The target is a bacterial phosphoribosyltransferase domain-containing protein.

Target sequence: MNNLFQHKKFTLHSVGVSNFKIECDAITEEDYKTLAKIISKKYKFKEVYGVPRGGVPFENALKEFKSNDNNNLLIVDDVLTTGNSMQEAKIKFQDKQYDNVFGVVVFSRGDSPNWIKCVFQLDKFFRENV

Starting nanobody, numbered sequentially along the chain: QVQLVESGGGSVQAGGSLRLSCVASGDFSDFYIVGWFRQAPGKEREGVAALIIRFGVTYYADSVKGRFTVSLDNAKNTVYLQMNSLKPEDTALYYCAAKELELALEGYRNTYKYWGQGTQVTVSA

Backbone model:
């Protein structure tokens, strides 16, 4: 059985100023589809916007789960660094009068603004207990 | 049940290299996170590096970034910690540990359940 990791070395690179690193091919289209299903079971959204460029694959996977029984905007990205791009996106849509604007990112180093949820909070992986 | 066994520790002079191995057996899978931890005498145990196997995501403490590399050999169920440019401050007992991957969206409930016995790394000036 061939595994994604079987014959590959991972190349390390930094994202922003944190200890956070992502391999270039770590998140697949199928991974985003799986995450989109999980998110759609917890949250409702009428629209989704992926912060360019990292958020676009996440947006694409989430589009099929939009629903008209709410007035929520979901803003997504792959990695939360400073949060500036996410905040700029929130401001971009402020005149559209959504009832709620919330964010989801796949990876965050640690704490995020209250309006942004992360799928994986990497600082937790350095703690022996949660 | 997962069992973890570290090896590869030893003594080396500053600037040298070592590679630690963490062999996993039992019900180990790509639904695990593997962490490397270390404890120097008189200090609390601290995280050094982590690997989310499913996504190939690695995370490093600032003190080792650029010098240490985590890798995985799935065929051998072995996680490696390659340690380059070693410093006396890296002297510690090194552990690998594993826990099941879980989503922050669901709230973290798992701790690192599985630990090796540790392997000593000593770096002389």
């Amino acid at each position: 059985m061939n595994n994604l990791f079987q014959h590959k070395k991972f190349t390390l690179h930094s994202v922003g100023v944190s200890n956070f690193k992502i391999e270039c091919d770590a998140i697949t289209e199928e991974d985003y589809k799986t995450l989109a299903k999980i998110i759609s079971k917890k949250y409702k959204f009428k629209e989704v916007y992926g912060v360019p460029r990292g958020g676009v694959p996440f947006e694409n996977a989430l589009k099929e789960f939009k629903s008209n029984d709410n007035n929520n905007l979901l803003i997504v990205d792959d990695v939360l660094t400073t949060g500036n791009s996410m905040q700029e996106a929130k401001i971009k849509f402020q005149d559209k009068q959504y009832d709620n604007v919330f964010g989801v990112v796949v990876f965050s180093r640690g704490d995020s603004p209250n309006w942004i949820k992360c799928v994986f909070q990497l600082d937790k992986f350095f703690r022996e207990n949660v | 049940q997962v069992q973890l066994v570290e090896s590869g520790g030893g003594s080396v002079q500053a600037g040298g290299s070592l590679r630690l191995s963490c062999v996993a057996s039992g019900d180990f899978s790509d639904f695990y996170i593997v962490g490397w931890f270390r404890q120097a005498p008189g200090k609390e145990r601290e995280g050094v590096a982590a690997l989310i196997i499913r996504f190939g995501v690695t995370y490093y403490a600032d003190s080792v970034k650029g010098r240490f590399t985590v890798s995985l050999d799935n065929a051998k169920n072995t996680v490696y910690l390659q340690m380059n440019s070693l410093k006396p401050e890296d002297t510690a007992l090194y552990y690998c540990a594993a826990k099941e991957l879980e989503l922050a969206l669901e709230g973290y409930r798992n701790t690192y359940k599985y630990w090796g016995q540790g392997t000593q790394v000593t770096v002389s000036a």

All structures and binding effects described here are computed, and none has been measured.

The first design makes the changes F55W/L103W/Y108Q. In the starting nanobody, F55 (CDR2) lies against target D31, F107 and F120, and L103 (CDR3) against target I38, V119 and F120. Y108 (CDR3) touches target K124 and F125 and hydrogen-bonds to the backbone of Q121. Predicted binding is improved, and this becomes the parent sequence. W55 keeps the old contacts, adds target A26 and I27, and hydrogen-bonds to D31. W103 lies along the target helix at D31, T34, L35 and I38, while Q108 meets target F120 and F125. The larger indole rings probably cover more nonpolar surface, although no single change can be credited.

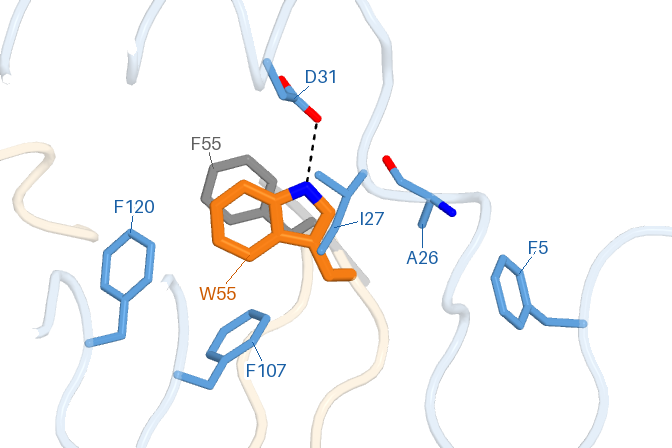
F55W beside target A26, I27, D31, F107 and F120, with the old side chain gray, the new one orange and target residues blue. The close-ups each come from a single predicted structure, whose polar contacts are dashed; only those that persist from model to model count as bonds in the text.

In I52Y/Y59F/G107V, the CDR2 residues replaced are I52, which touches target F107 and F125, and Y59, which touches target R109, L122, D123 and F126. G107 in CDR3 has a backbone hydrogen bond to target V119. The combination is predicted to be neutral, and the parent sequence is kept. Y52 retains target F125, F59 contacts F20, L122 and F126, and V107 loses the hydrogen bond and only grazes the target. Preserved hydrophobic contacts may explain the tolerance.

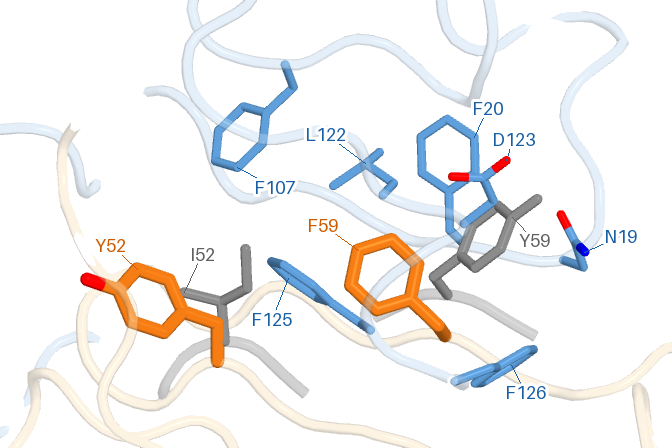
Y59F and I52Y with target F20, F107, L122, F125 and F126.

V57A/G107E/Y112R alters CDR2 residue V57, which rests on target I22, F107 and L122, along with G107 and its bond to target V119. Y112 in CDR3 lies on target F125 and hydrogen-bonds to its backbone. The calculation disfavors this design, so it is dropped. The nanobody shifts, A57 reaches only target I22, and neither E107 nor R112 holds a lasting contact. Shrinking one hydrophobic side chain and adding two charged ones probably weakens the fit.

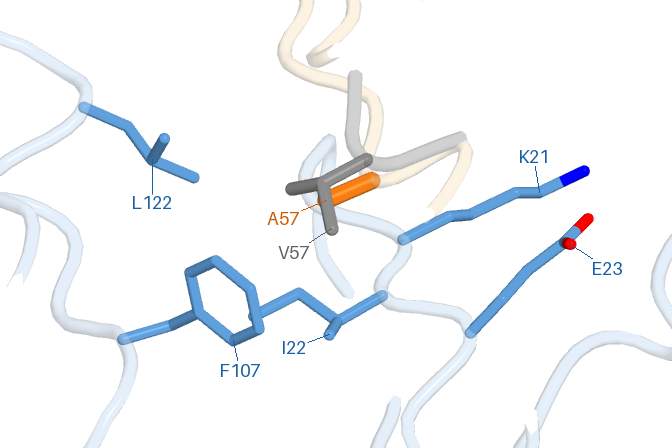
V57A with target I22, F107 and L122.

Two CDR3 neighbors change in L101T/E102Y. L101 sits against target F120, which E102 only brushes. Predicted binding is greatly reduced, and the parent sequence stands. The model cannot place this nanobody reliably, so new contacts cannot be assigned. Threonine may cover target F120 poorly, or tyrosine may disturb the loop.

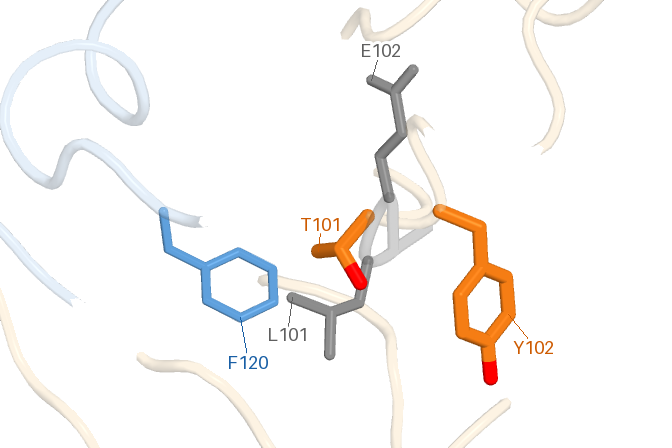
E102Y and L101T near target F120, overlaid on the parent pose.

I33Q/V57F/L101Y replaces three aliphatic residues: I33 (CDR1) on target F125, V57 on target I22, F107 and L122, and L101 on target F120. The set is predicted to be strongly deleterious and is discarded. No dependable binding mode emerges. A polar amide beside target F125 and crowding by two new rings are both plausible causes.

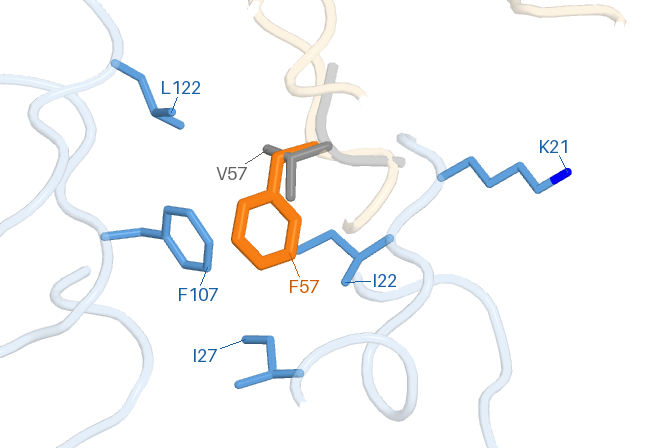
V57F near target I22, F107 and L122, overlaid on the parent pose.

I33V/E106V shortens the isoleucine on target F125 and replaces E106 in CDR3, which has a salt bridge to target K117 and a backbone hydrogen bond to the same strand at C118. The calculation strongly disfavors the pair, and neither is kept. The position of the nanobody becomes uncertain. Valine at 106 cannot form the salt bridge, a likely cost, but this design does not separate the two changes.

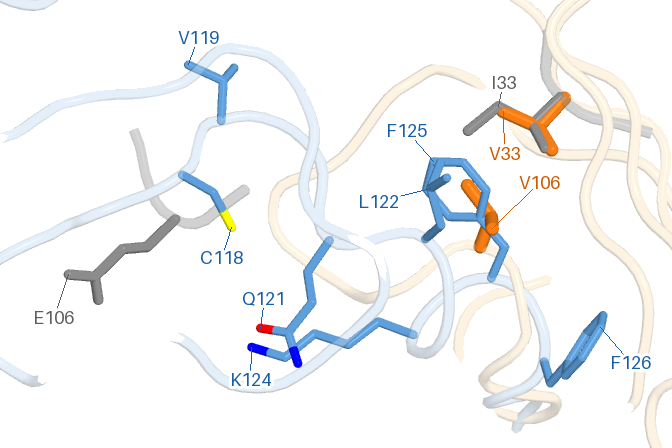
E106V and I33V near target C118, V119 and F125, overlaid on the parent pose.

Before the changes A50P/L101I/Y112N, A50 (CDR2) and Y112 both contact target F125, and L101 contacts target F120. Predicted binding is reduced, leaving the parent sequence in place. P50 touches target F125 and F126 and I101 still meets F120, but N112 has no persistent partner. The nanobody moves, and its framework residues F37 and R45 let go of target E128. Since Y112R also came with a shift, the missing ring is a suspect, though proline could also strain the strand it sits in.

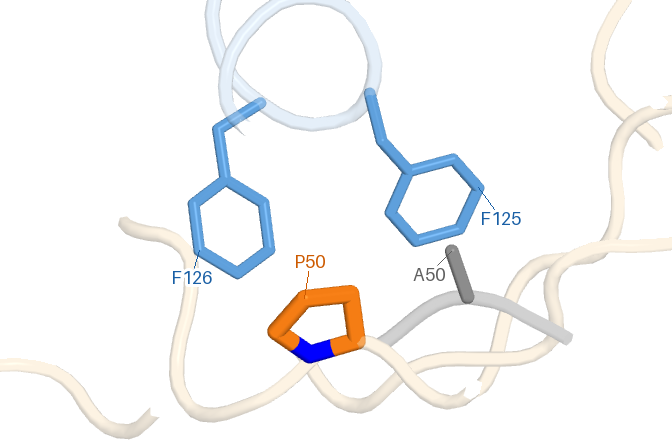
A50P with target F125 and F126.

I33N changes only the CDR1 residue that rests on target F125. Predicted binding is sharply reduced, and the change is rejected. No reliable complex is obtained. Asparagine is close to isoleucine in size, so the likely problem is a polar amide placed against a phenyl ring, which may also have applied to I33Q.

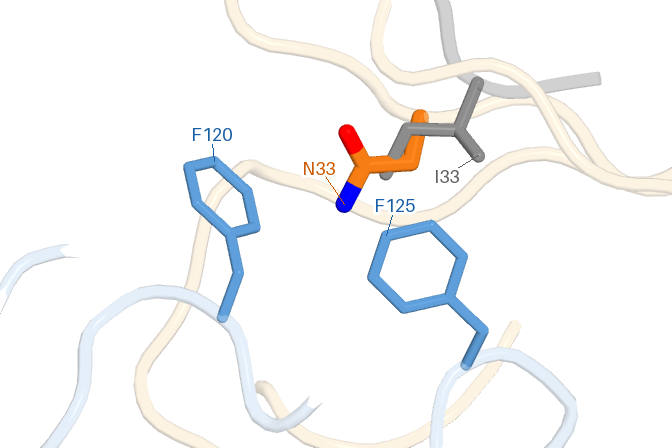
I33N with target F120 and F125.

G56N/Y112F combines a change at G56 in CDR2, which just reaches target K21, with removal of the hydroxyl from Y112, the residue that lies on target F125 and bonds to its backbone. Predicted binding is essentially unchanged, and the parent sequence is retained. N56 stays peripheral, while F112 loses the hydrogen bond and touches target F125 only lightly. Binder E106 gains a salt bridge to target K42. The hydroxyl seems dispensable here when the ring remains.

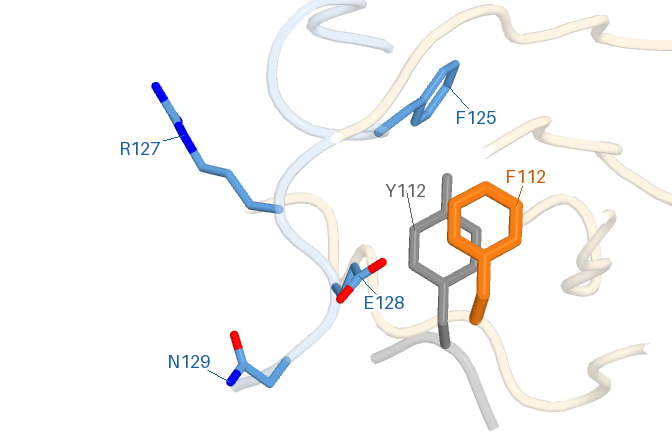
Y112F with target F125, R127, E128 and N129.

Y59W/L105K changes Y59, which sits among target R109, L122, D123 and F126, and CDR3 residue L105, which contacts target K42, Y43, V104 and K117. These changes are predicted to be highly deleterious and are not adopted. The model finds no trustworthy placement. A lysine at 105 would face two target lysines and a nonpolar patch, and tryptophan may be too large at 59.

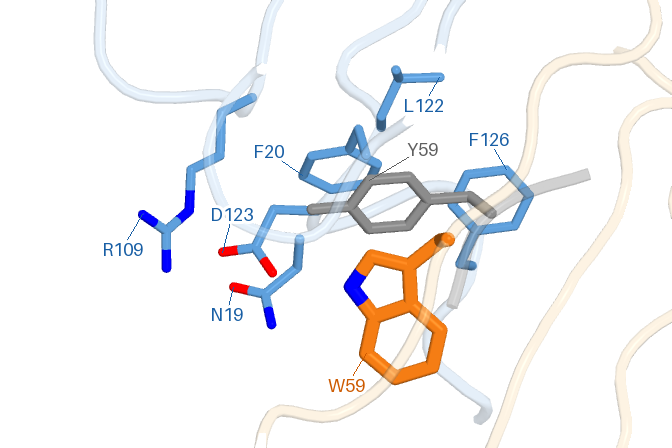
Y59W with target F20, R109, L122, D123 and F126.

A50V/E106D enlarges the alanine next to target F125 and shortens the glutamate that pairs with target K117 and C118. The calculation favors this design, and it becomes the parent sequence. V50 touches both F125 and F126 of the target, and D106 preserves the salt bridge and the backbone hydrogen bond. Binder Y60 and K65 also pick up target N19. Valine may fill space beside the two rings while aspartate holds the charge pair with a less flexible side chain, though their shares are unknown.

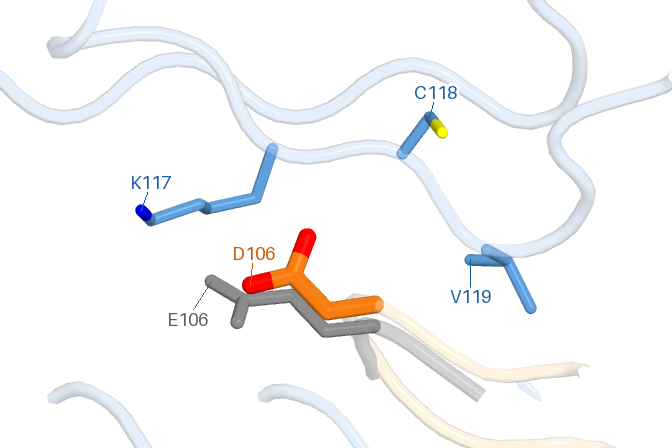
E106D with target K117, C118 and V119.

W55F/Y112A restores the starting residue at 55, where tryptophan spans target A26, I27, D31, F107 and F120. It also truncates Y112, which in this parent contacts target F125, R127 and E128. Predicted binding is much reduced, so the design is set aside. The nanobody shifts, F55 trades target A26 and I27 for F5 and F10, and A112 makes no stable contact. Binder R54 loses its salt bridge to target D31. Again a shift accompanies the loss of the ring at 112, although the smaller ring at 55 may contribute.

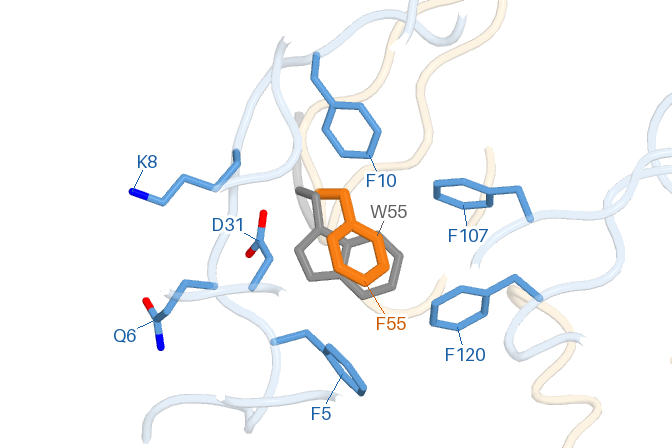
W55F with target F5, F10, D31, F107 and F120, the parent overlaid on the variant's pose.

W55N/E102Y/G107E replaces the same tryptophan, with its hydrogen bond to target D31, and two CDR3 residues that only skim the target around V119. The calculation heavily disfavors it, and the parent sequence carries on. No well-defined complex results. Asparagine probably cannot cover the hydrophobic patch that W55 occupies, but the other two changes have each appeared in a disfavored design as well.

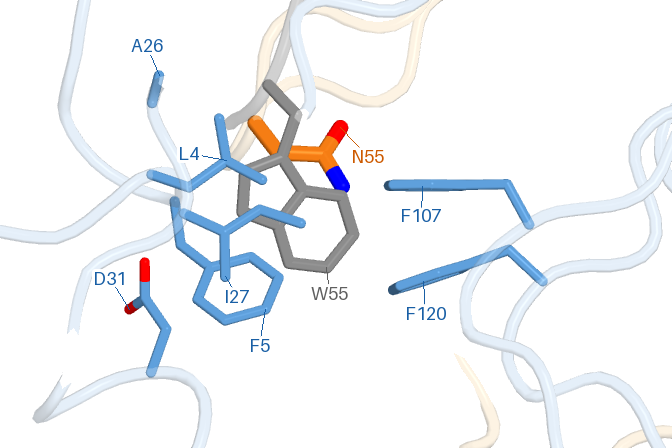
W55N with target A26, I27, D31, F107 and F120.

In V50L/Y59F/D106G, V50 starts against target F125 and F126, Y59 now hydrogen-bonds to target R109 and D123, and D106 pairs with target K117 and C118. The result is predicted to be deleterious and is not carried forward. L50 and F59 keep their packing partners, and G106 keeps the backbone bond to target C118. The salt bridge and both hydrogen bonds from 59 disappear. Those polar losses are a likely cause, with the salt bridge the stronger suspect because Y59F was part of a neutral design earlier.

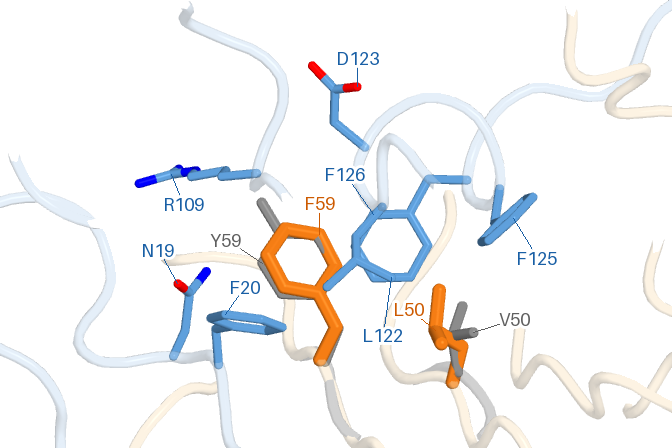
Y59F and V50L with target R109, D123, F125 and F126.

I33V, made alone, removes one carbon from the side chain on target F125. It is predicted to be beneficial and enters the parent sequence. V33 keeps that contact and binder L101 now reaches the same ring, while Y112 loses a backbone hydrogen bond to target E128. The smaller hydrophobic residue may let its neighbors settle around target F125. This points to E106V as the liability in I33V/E106V, although the parent sequence differed then.

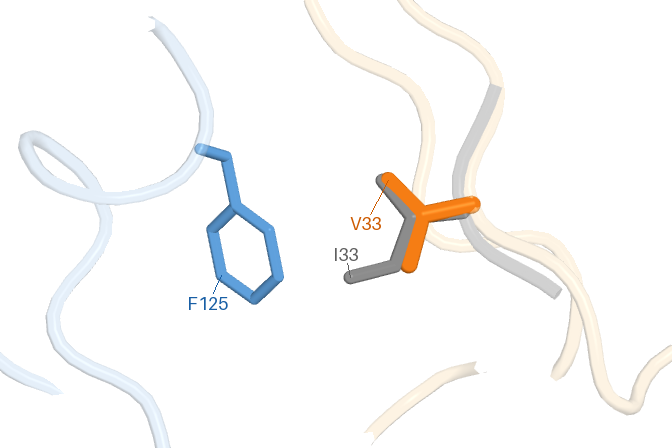
I33V with target F125.

R54S/Y59L replaces R54 in CDR2, which forms a salt bridge with target D31, and Y59, which contacts target N19, F20, R109, L122, D123 and F126. Predicted binding is greatly reduced, and neither change is kept. In a shifted pose, S54 only brushes target N3 and F5, L59 meets target L12, L122, F125 and F126, and binder W55 loses target D31. Removing a charge pair and a broad aromatic contact together probably loosens CDR2.

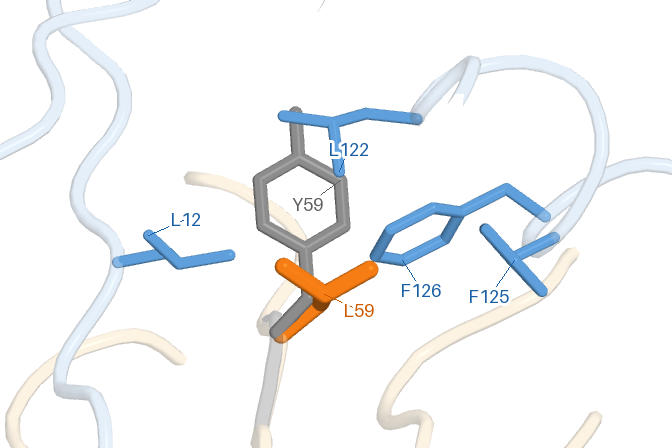
Y59L with target L12, L122, F125 and F126, the parent overlaid on the variant's pose.

The best design overall carries I33V/A50V/F55W/L103W/E106D/Y108Q. Its predicted binding is greatly improved over the start, and its interface is modelled with confidence.

Final sequence: QVQLVESGGGSVQAGGSLRLSCVASGDFSDFYVVGWFRQAPGKEREGVAVLIIRWGVTYYADSVKGRFTVSLDNAKNTVYLQMNSLKPEDTALYYCAAKELEWALDGQRNTYKYWGQGTQVTVSA

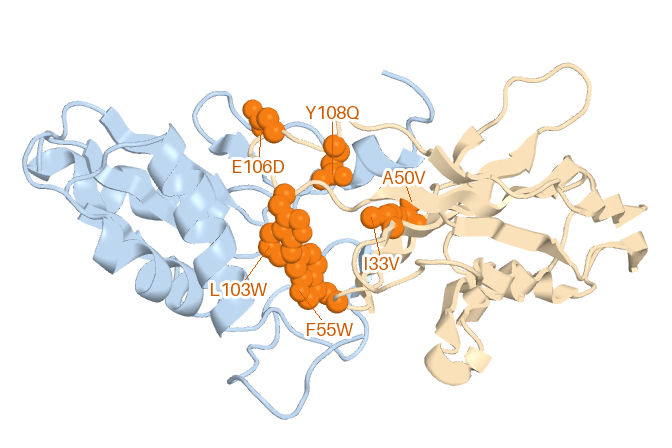
The final complex, with the target pale blue, the nanobody pale orange and side chains that differ from the start as orange spheres.

Against this target, the predictions favor compact hydrophobic residues around its F125 and F126, with valine at binder positions 33 and 50 and leucine at 101 bridging to target F120. They favor tryptophans at binder 55 and 103, covering the target from A26 to I38 along with F107 and F120. The best design also keeps V57 and L105 on nonpolar patches, and aromatic rings at binder 59 and 112, where phenylalanine can be tolerated. Its charge pairs join binder R54 to target D31, R45 to target E128 and D62 to target R109, and an acid at binder 106 is favored next to target K117.

The clearest thing to avoid, by these calculations, is a polar residue at binder 33. Designs that remove the ring at 112 or the acid at 106, shrink W55, resize V57, put tryptophan or leucine at 59, or carry E102Y, L105K or G107E are also disfavored, though each of those changes was tried only in combination with others.